# Shaping a nanobody against the ribonuclease VapC

A leucine on one helix of the bacterial ribonuclease VapC sits where two loops of our starting nanobody meet. CDR2 and CDR3 both rest against its side chain, and CDR3 also hydrogen-bonds to its backbone.

The target sequence: MGSCDGADRKNSSPRTRLECPAGGWSRPQVIYLLDTNIVIYFLRGASPALTQRVLNSTAEDLAISTISAGELLYGLSRLPSSRRAKQLDQQLNALLAAIKVQPLPVEAASHYGVIKAALDSSGTPIGGNDLWIAAHALAGNMTLVTHNTRAFDRVPGLKIDNWV

The starting nanobody: QVQLVESGGSLVQPGGSLRLSCAASGRTDLIFAMGWFRQAPGKEREFVAAIILISGSTNYADSAKGRFTLSRDNTKNTVYLQMNSLKPDDTAVYYCAAPTFFSGLSNPSSYDYWGQGTQVTVSS

The two are predicted to dock like this:
């Protein structure tokens, strides 16, 4: 039977999830990559439209880049000690455990190089992490969800949406 | 590791009000949101409302909008569902739940932690 539903598969002690054999089936593709500021807007409750869109989305369709996870954790690490900062720490870490964090794929490197060369040539650069996030979205054929549409509109081939 | 305990379910007349509570205990550091679902006899469990604990932002099913208000008290690890203008169609067991996924919070499959439920009955 080559299915993922085998009898009692204890395949890895700490995890019970089974990967199908090569050539069996593949996971659903991520559709939307949320940029760092969208996650911050969501956590702050700054946009009811964003909140509703995220809460009603299929969880498998959404992800953030490792780049954004790093930016969020940096922002948390800078907070002065307080009871509120501890609560934000706990809730942000719970959220990061619940959201799909996509590692930056090797294919993003060629998108990064091409985009950076083109934007530098035209005198319209974008920030380094934003450029990596754009390259990540292109490499994964994902729509980038961002409130900063002006910066990202300059990236050729990038699909952009704004849920704010 | 997370325990959820609902309370406040009761028999009420149509047009009445009722406030449900859900207290979380254990590893409450693992939860970022909480939701309410309900199940009437013979029906599937349906979404009522969800709240993001850090911000207080909420989302409601259409059947709840305008009548139900979900709020939280993070110091008590508790969420409250205020239900006003109750109708016989609101009769159900109400469940509190906490998700393991960032999104899809209107879908019961996004939730790993469930309370045992509290009965709400609306009849004259």
């Amino acid at each position: 039977m080559g299915s993922c539903d085998g009898a009692d598969r204890k395949n890895s002690s700490p995890r019970t999830r089974l990967e199908c054999p090569a050539g069996g089936w593949s996971r659903p593709q991520v559709i939307y990559l949320l940029d760092t500021n969208i996650v911050i807007y969501f956590l702050r409750g700054a946009s009811p439209a964003l909140t509703q869109r995220v809460l009603n989305s299929t969880a498998e369709d959404l992800a953030i880049s490792t780049i954004s996870a790093g930016e969020l954790l940096y922002g948390l690490s800078r907070l002065p000690s307080s009871r509120r900062a501890k609560q934000l720490d706990q809730q942000l870490n719970a959220l990061l455990a619940a959201i799909k964090v996509q590692p930056l794929p090797v294919e993003a490197a060629s998108h990064y190089g091409v985009i950076k060369a083109a934007l530098d040539s035209s005198g319209t650069p974008i920030g380094g992490n934003d450029l990596w996030i754009a390259a990540h979205a292109l490499a994964g054929n994902m729509t980038l969800v961002t409130h900063n549409t002006r910066a990202f509109d300059r990236v050729p081939g990038l699909k952009i949406d704004n849920w704010v | 590791q997370v325990q959820l305990v609902e309370s406040g379910g009761s028999l009420v007349q149509p047009g009445g009000s009722l406030r449900l509570s859900c207290a979380a205990s254990g590893r409450t550091d693992l939860i970022f949101a909480m939701g309410w679902f309900r199940q009437a006899p013979g029906k599937e469990r349906e979404f009522v409302a969800a709240i993001i604990l850090i911000s207080g932002s909420t989302n409601y099913a259409d059947s709840a909008k305008g009548r139900f208000t979900l709020s939280r008290d993070n110091t008590k690890n508790t969420v409250y569902l205020q239900m006003n203008s109750l109708k016989p169609d609101d009769t159900a067991v109400y469940y509190c739940a906490a998700p393991t996924f960032f999104s899809g919070l209107s879908n019961p499959s996004s939730y790993d932690y469930w309370g045992q439920g509290t009965q709400v009955t609306v009849s004259s």

That leucine is the target's L55, part of a largely helical site. Numbering runs sequentially along each chain, without an antibody scheme. All structures and binding effects here are computed, and only experiments could confirm them. Each variant is compared with the baseline, the best design up to that point.

## N to T at position 59

Changing N to T at position 59, in CDR2, is predicted to weaken binding. The asparagine lies against the target's L55 and hydrogen-bonds to its N56. With threonine the complex cannot be modelled confidently, so the cause is unclear.

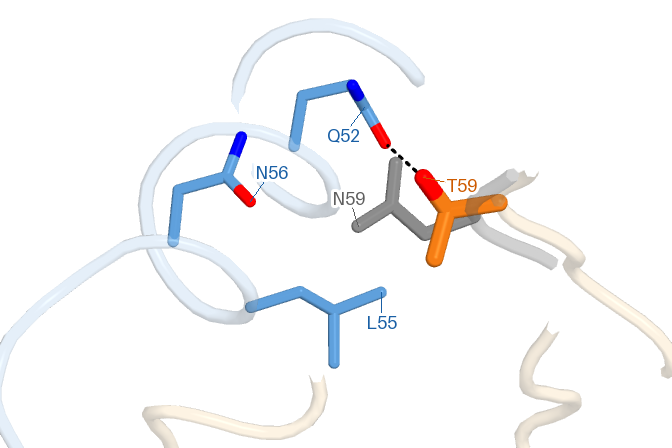
N to T at position 59 near the target's Q52, L55 and N56, with the old side chain gray, the new one orange and target residues blue. Each close-up shows one of several predicted models, with close polar atoms joined by dashes; the discussion ignores those that don't recur across predictions.

## S to R at position 103

In CDR3, S to R at position 103 is computed to be strongly unfavorable. Serine nestles against the target's V54 and L62, while the arginine variant has no reliable pose. A long, charged side chain probably cannot fit so close to these nonpolar residues.

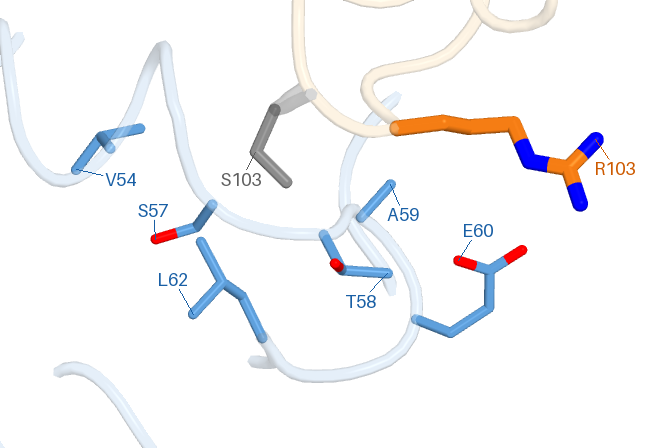
S to R at position 103, overlaid on the baseline pose, near the target's V54, A59 and L62.

## F to V at position 101

Predicted affinity is higher with F to V at position 101, also in CDR3. Either side chain touches the target's A59, so the ring appears dispensable. Elsewhere, binder F32 loses the target's A94 and L95, and binder F102 loses its L34, leaving the gain unexplained by contacts. V101 joins the baseline.

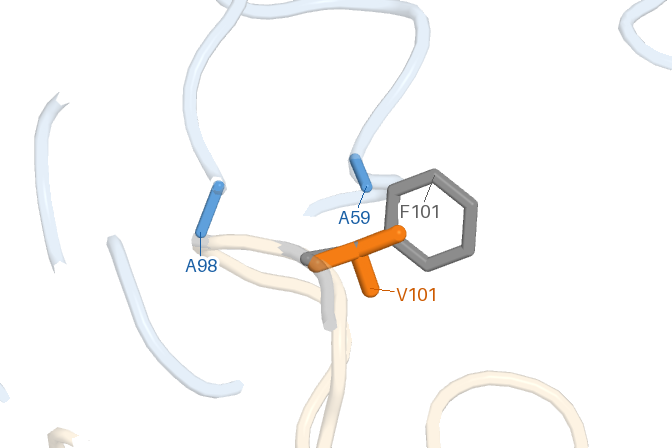
F to V at position 101 beside the target's A59 and A98.

## L to T at position 53

The CDR2 change L to T at position 53 is predicted to impair binding. Both residues only graze the target's Q91, so the interface offers no explanation. Leucine stays.

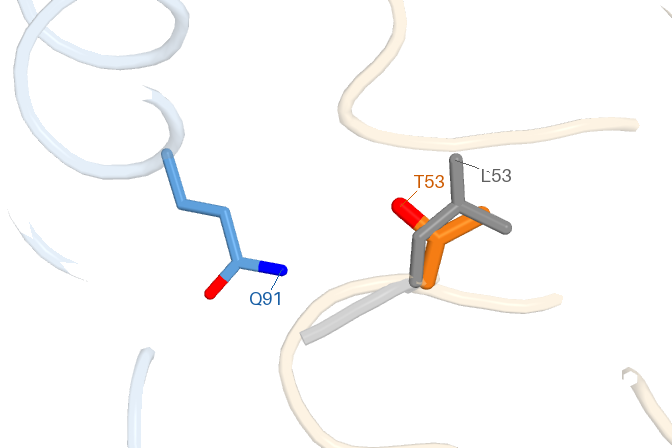
L to T at position 53 with the target's Q91.

## I to F at position 52

I to F at position 52 is predicted to be neutral. This CDR2 residue keeps its contact with the target's F42 but trades target L55 for T51. Binder F32 regains the target's A94, while binder N59 loses its hydrogen bond to target N56. These shifts may cancel, and isoleucine is retained.

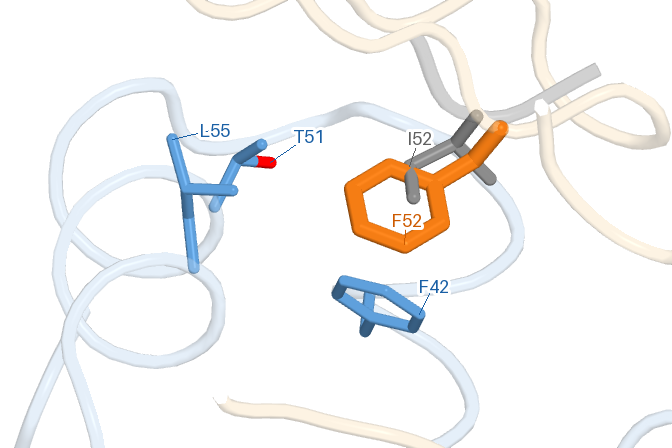
I to F at position 52 among the target's F42, T51 and L55.

## G to S at position 104

Replacing G with S at position 104 is predicted to be deleterious. The CDR3 backbone here bonds to the backbone of the target's L55 and S57. Serine preserves those bonds and adds another to the target's S57 backbone, but neighboring binder S103 loses contact with target V54. Glycine may let the loop settle in a way that an extra hydrogen bond cannot make up for.

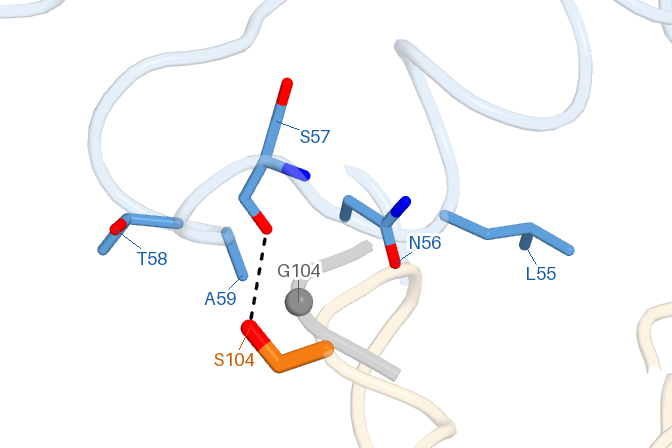
G to S at position 104 along the target's L55 through A59.

## N to I at position 59

With N to I at position 59, predicted affinity is about the same. Isoleucine keeps the target's L55 but gives up contact with its Q52 and the hydrogen bond to its N56. Binder F32 and S103 pick up the target's A94 and L55, respectively. The bond thus looks expendable, and its loss alone is unlikely to explain the threonine result. N59 remains.

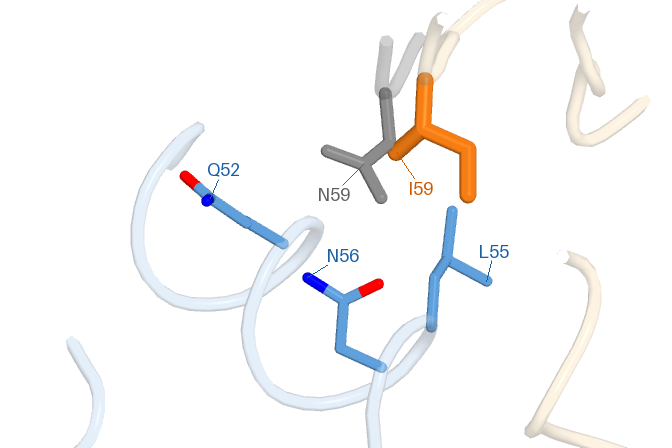
N to I at position 59 near the target's Q52, L55 and N56.

## S to F at position 55

In CDR2, S to F at position 55 is predicted to strengthen binding. Serine only skims the target's F42 through G45, whereas the ring lies against its L43 and R44, plausibly covering surface that serine leaves exposed.

Binder F32 also recovers the target's A94 and L95, and binder I54 reaches its L92. In exchange, binder I52 leaves target L55, binder S57 leaves target T51, and binder N59 loses its bond to target N56. The baseline now carries F55 and V101.

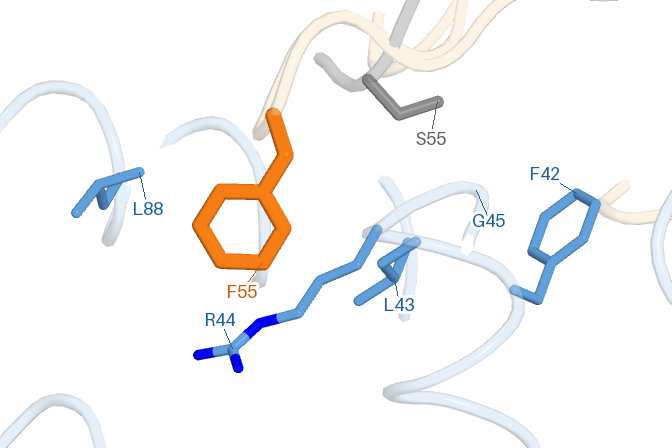
S to F at position 55 near the target's F42, L43, R44, G45 and L88.

## I to N at position 54

I to N at position 54 is predicted to weaken binding sharply. The CDR2 isoleucine sits among the target's L43, L88, Q91 and L92, and no dependable pose emerges with asparagine. Burying a polar amide among leucines likely costs its bonds to water with little in return.

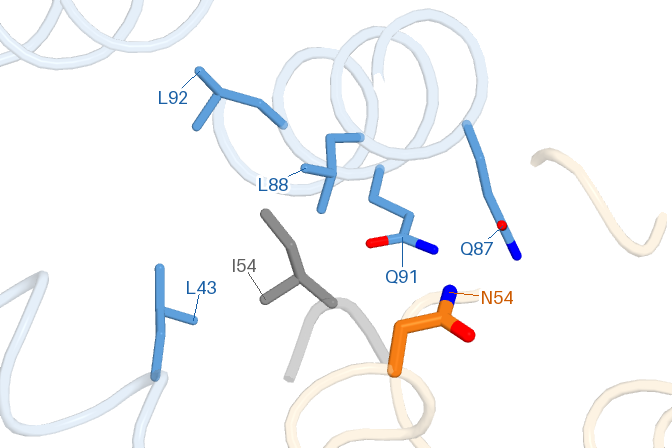
I to N at position 54 among the target's L43, L88, Q91 and L92.

## L to R at position 105

Predicted affinity is much lower with L to R at position 105. This CDR3 leucine meets the target's L55 through both side-chain contact and a backbone hydrogen bond. The arginine variant cannot be placed with confidence, perhaps because a charge suits this leucine pairing poorly.

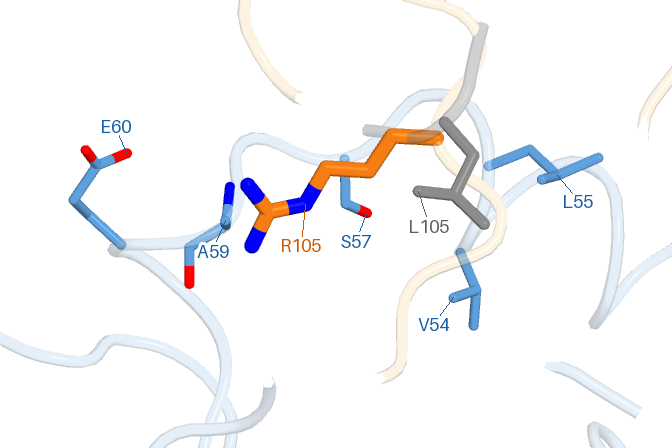
L to R at position 105, overlaid on the baseline pose, near the target's V54, L55 and S57.

## L to I at position 30

In CDR1, L to I at position 30 is predicted to be neutral. Both isomers merely brush the target's A94, as befits a peripheral position, although binder F102 loses the target's L62. The change is not kept.

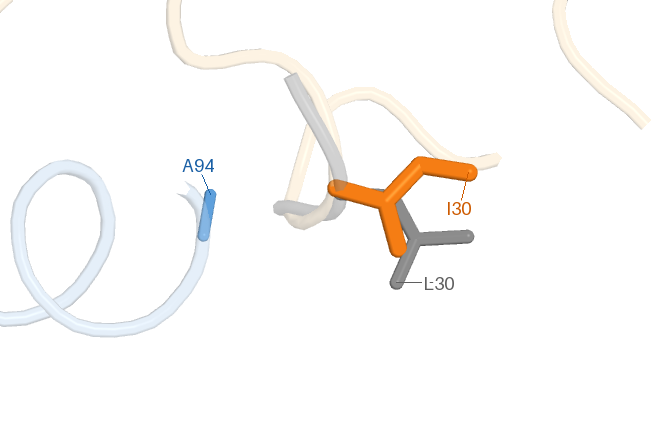
L to I at position 30 with the target's A94.

## F to Y at position 102

F to Y at position 102 is computed to be highly unfavorable. This CDR3 phenylalanine fills a pocket of target residues L34, F42, V54, L62, L95 and I99, and bonds backbone to backbone with target A98. Tyrosine still touches V54, L95, A98 and I99, but loses L34, F42, L62 and that bond.

Binder S103 also leaves the target's V54, while binder I54 gains a backbone bond to its Q91. The added hydroxyl probably finds neither room nor a partner in so greasy a pocket.

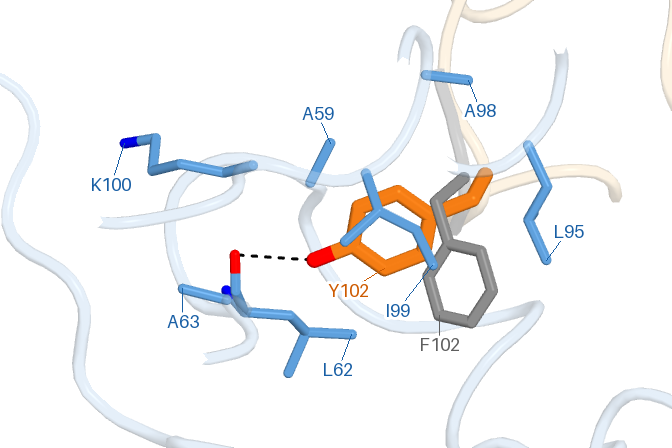
F to Y at position 102 near the target's L62, L95, A98 and I99.

## F to M at position 32

Changing F to M at position 32, in CDR1, is predicted to impair binding severely. The ring rests on the target's A94, L95 and A98, and the methionine variant yields no trustworthy pose. A flexible chain may be a poor substitute for a broad, rigid face against this helix.

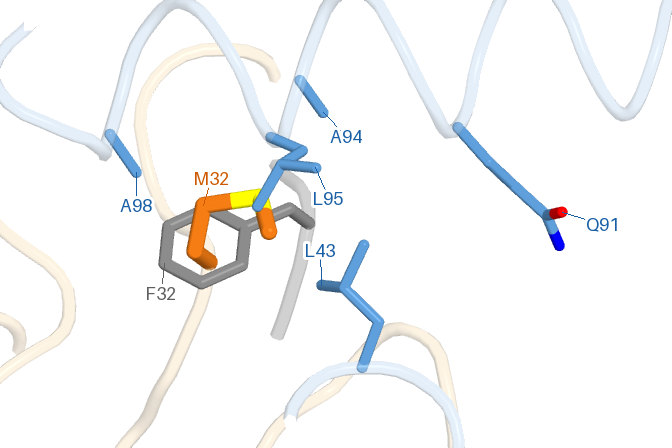
F to M at position 32 near the target's A94, L95 and A98.

## L to P at position 53

L to P at position 53 is predicted to be strongly deleterious. Leucine hardly reaches the target's Q91, yet proline leaves the pose uncertain. Its constrained backbone may distort CDR2, which presents binder I54 and F55 next door.

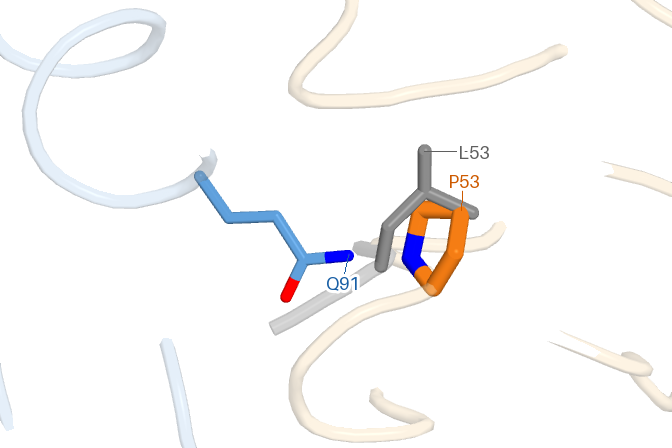
L to P at position 53, overlaid on the baseline pose, with the target's Q91.

## L to W at position 53

L to W at position 53 leaves predicted affinity essentially unchanged. Tryptophan makes fuller contact with the target's Q91, but the binder's framework residue N74 loses its hydrogen bond to that glutamine. Binder I54 and F102 also lose the target's L88 and L62, respectively. Bulk seems tolerated without net benefit, so leucine stays.

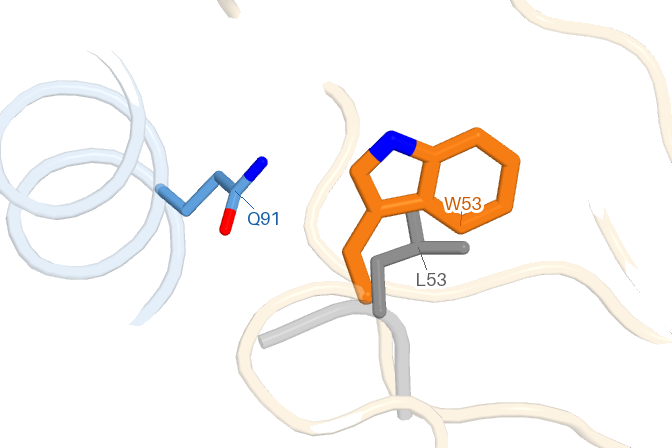
L to W at position 53 with the target's Q91.

## S to G at position 103

S to G at position 103 is predicted to be beneficial. Serine touches the target's V54 and bonds to the backbone of its A59, while glycine makes only glancing contacts. Next door, binder G104 gains a hydrogen bond to the target's S57 and loses its backbone bond to target L55. Together with the arginine result, this suggests a tight turn that favors minimal bulk. G103 enters the baseline.

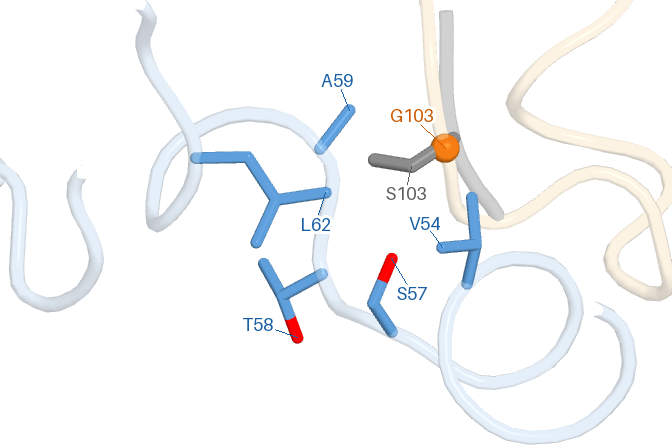
S to G at position 103 near the target's V54, S57, A59 and L62.

## I to V at position 31

The CDR1 change I to V at position 31 is computed to make little difference. Either residue only just reaches the target's A94, so the missing carbon probably covers little of the target. Isoleucine remains.

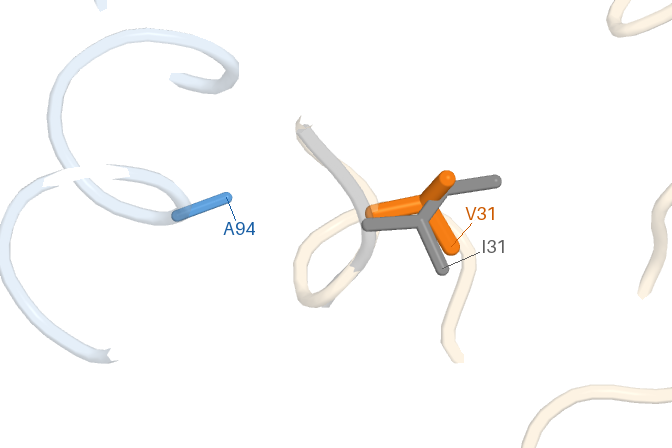
I to V at position 31 with the target's A94.

## F to L at position 102

F to L at position 102 is predicted to weaken binding greatly. Leucine holds on to the target's F42, V54 and I99 and the backbone bond to its A98, but no longer reaches its L34, L62 or L95. Binder G104 and S106 also lose backbone hydrogen bonds to the target's S57 and L55, respectively. Leucine is nonpolar but apparently too small to fill the pocket.

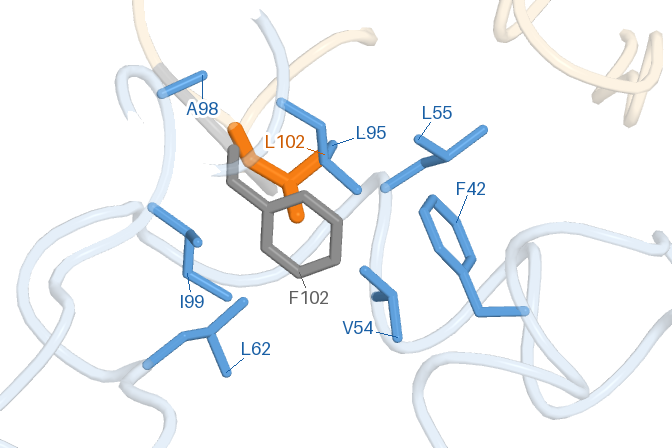
F to L at position 102 among the target's F42, V54, L62, L95 and I99.

## The resulting nanobody

The best design combines F to V at position 101, S to F at position 55 and S to G at position 103. Its predicted affinity is much higher than that of the start, with moderate confidence in the modelled interface.

Its sequence: QVQLVESGGSLVQPGGSLRLSCAASGRTDLIFAMGWFRQAPGKEREFVAAIILIFGSTNYADSAKGRFTLSRDNTKNTVYLQMNSLKPDDTAVYYCAAPTVFGGLSNPSSYDYWGQGTQVTVSS

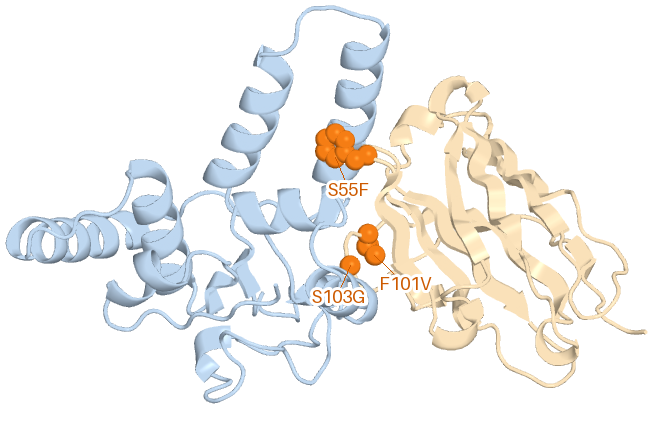
The final complex, with the target pale blue, the binder pale orange and side chains that differ from the start as orange spheres.

## What VapC wants from a binder

The predictions favor a nonpolar core. Binder position 102 calls for phenylalanine in the pocket around the target's L34, F42, L62 and L95. Binder F32 covers the target's A94, L95 and A98, binder I54 fits its leucine cluster, and binder L105 pairs with its L55. An aromatic ring at binder position 55 adds contact with the target's L43 and R44.

In CDR3, the models prefer valine to phenylalanine at position 101 and glycine at 103 and 104, with the backbone from 104 to 106 bonding to the target's V54, L55 and S57. Binder positions 30, 31 and 52 tolerate the nonpolar swaps tried.

On the binder, the predictions argue against arginine at 103 or 105, asparagine at 54, methionine at 32, threonine at 53 or 59, proline at 53, and either tyrosine or leucine in place of F102.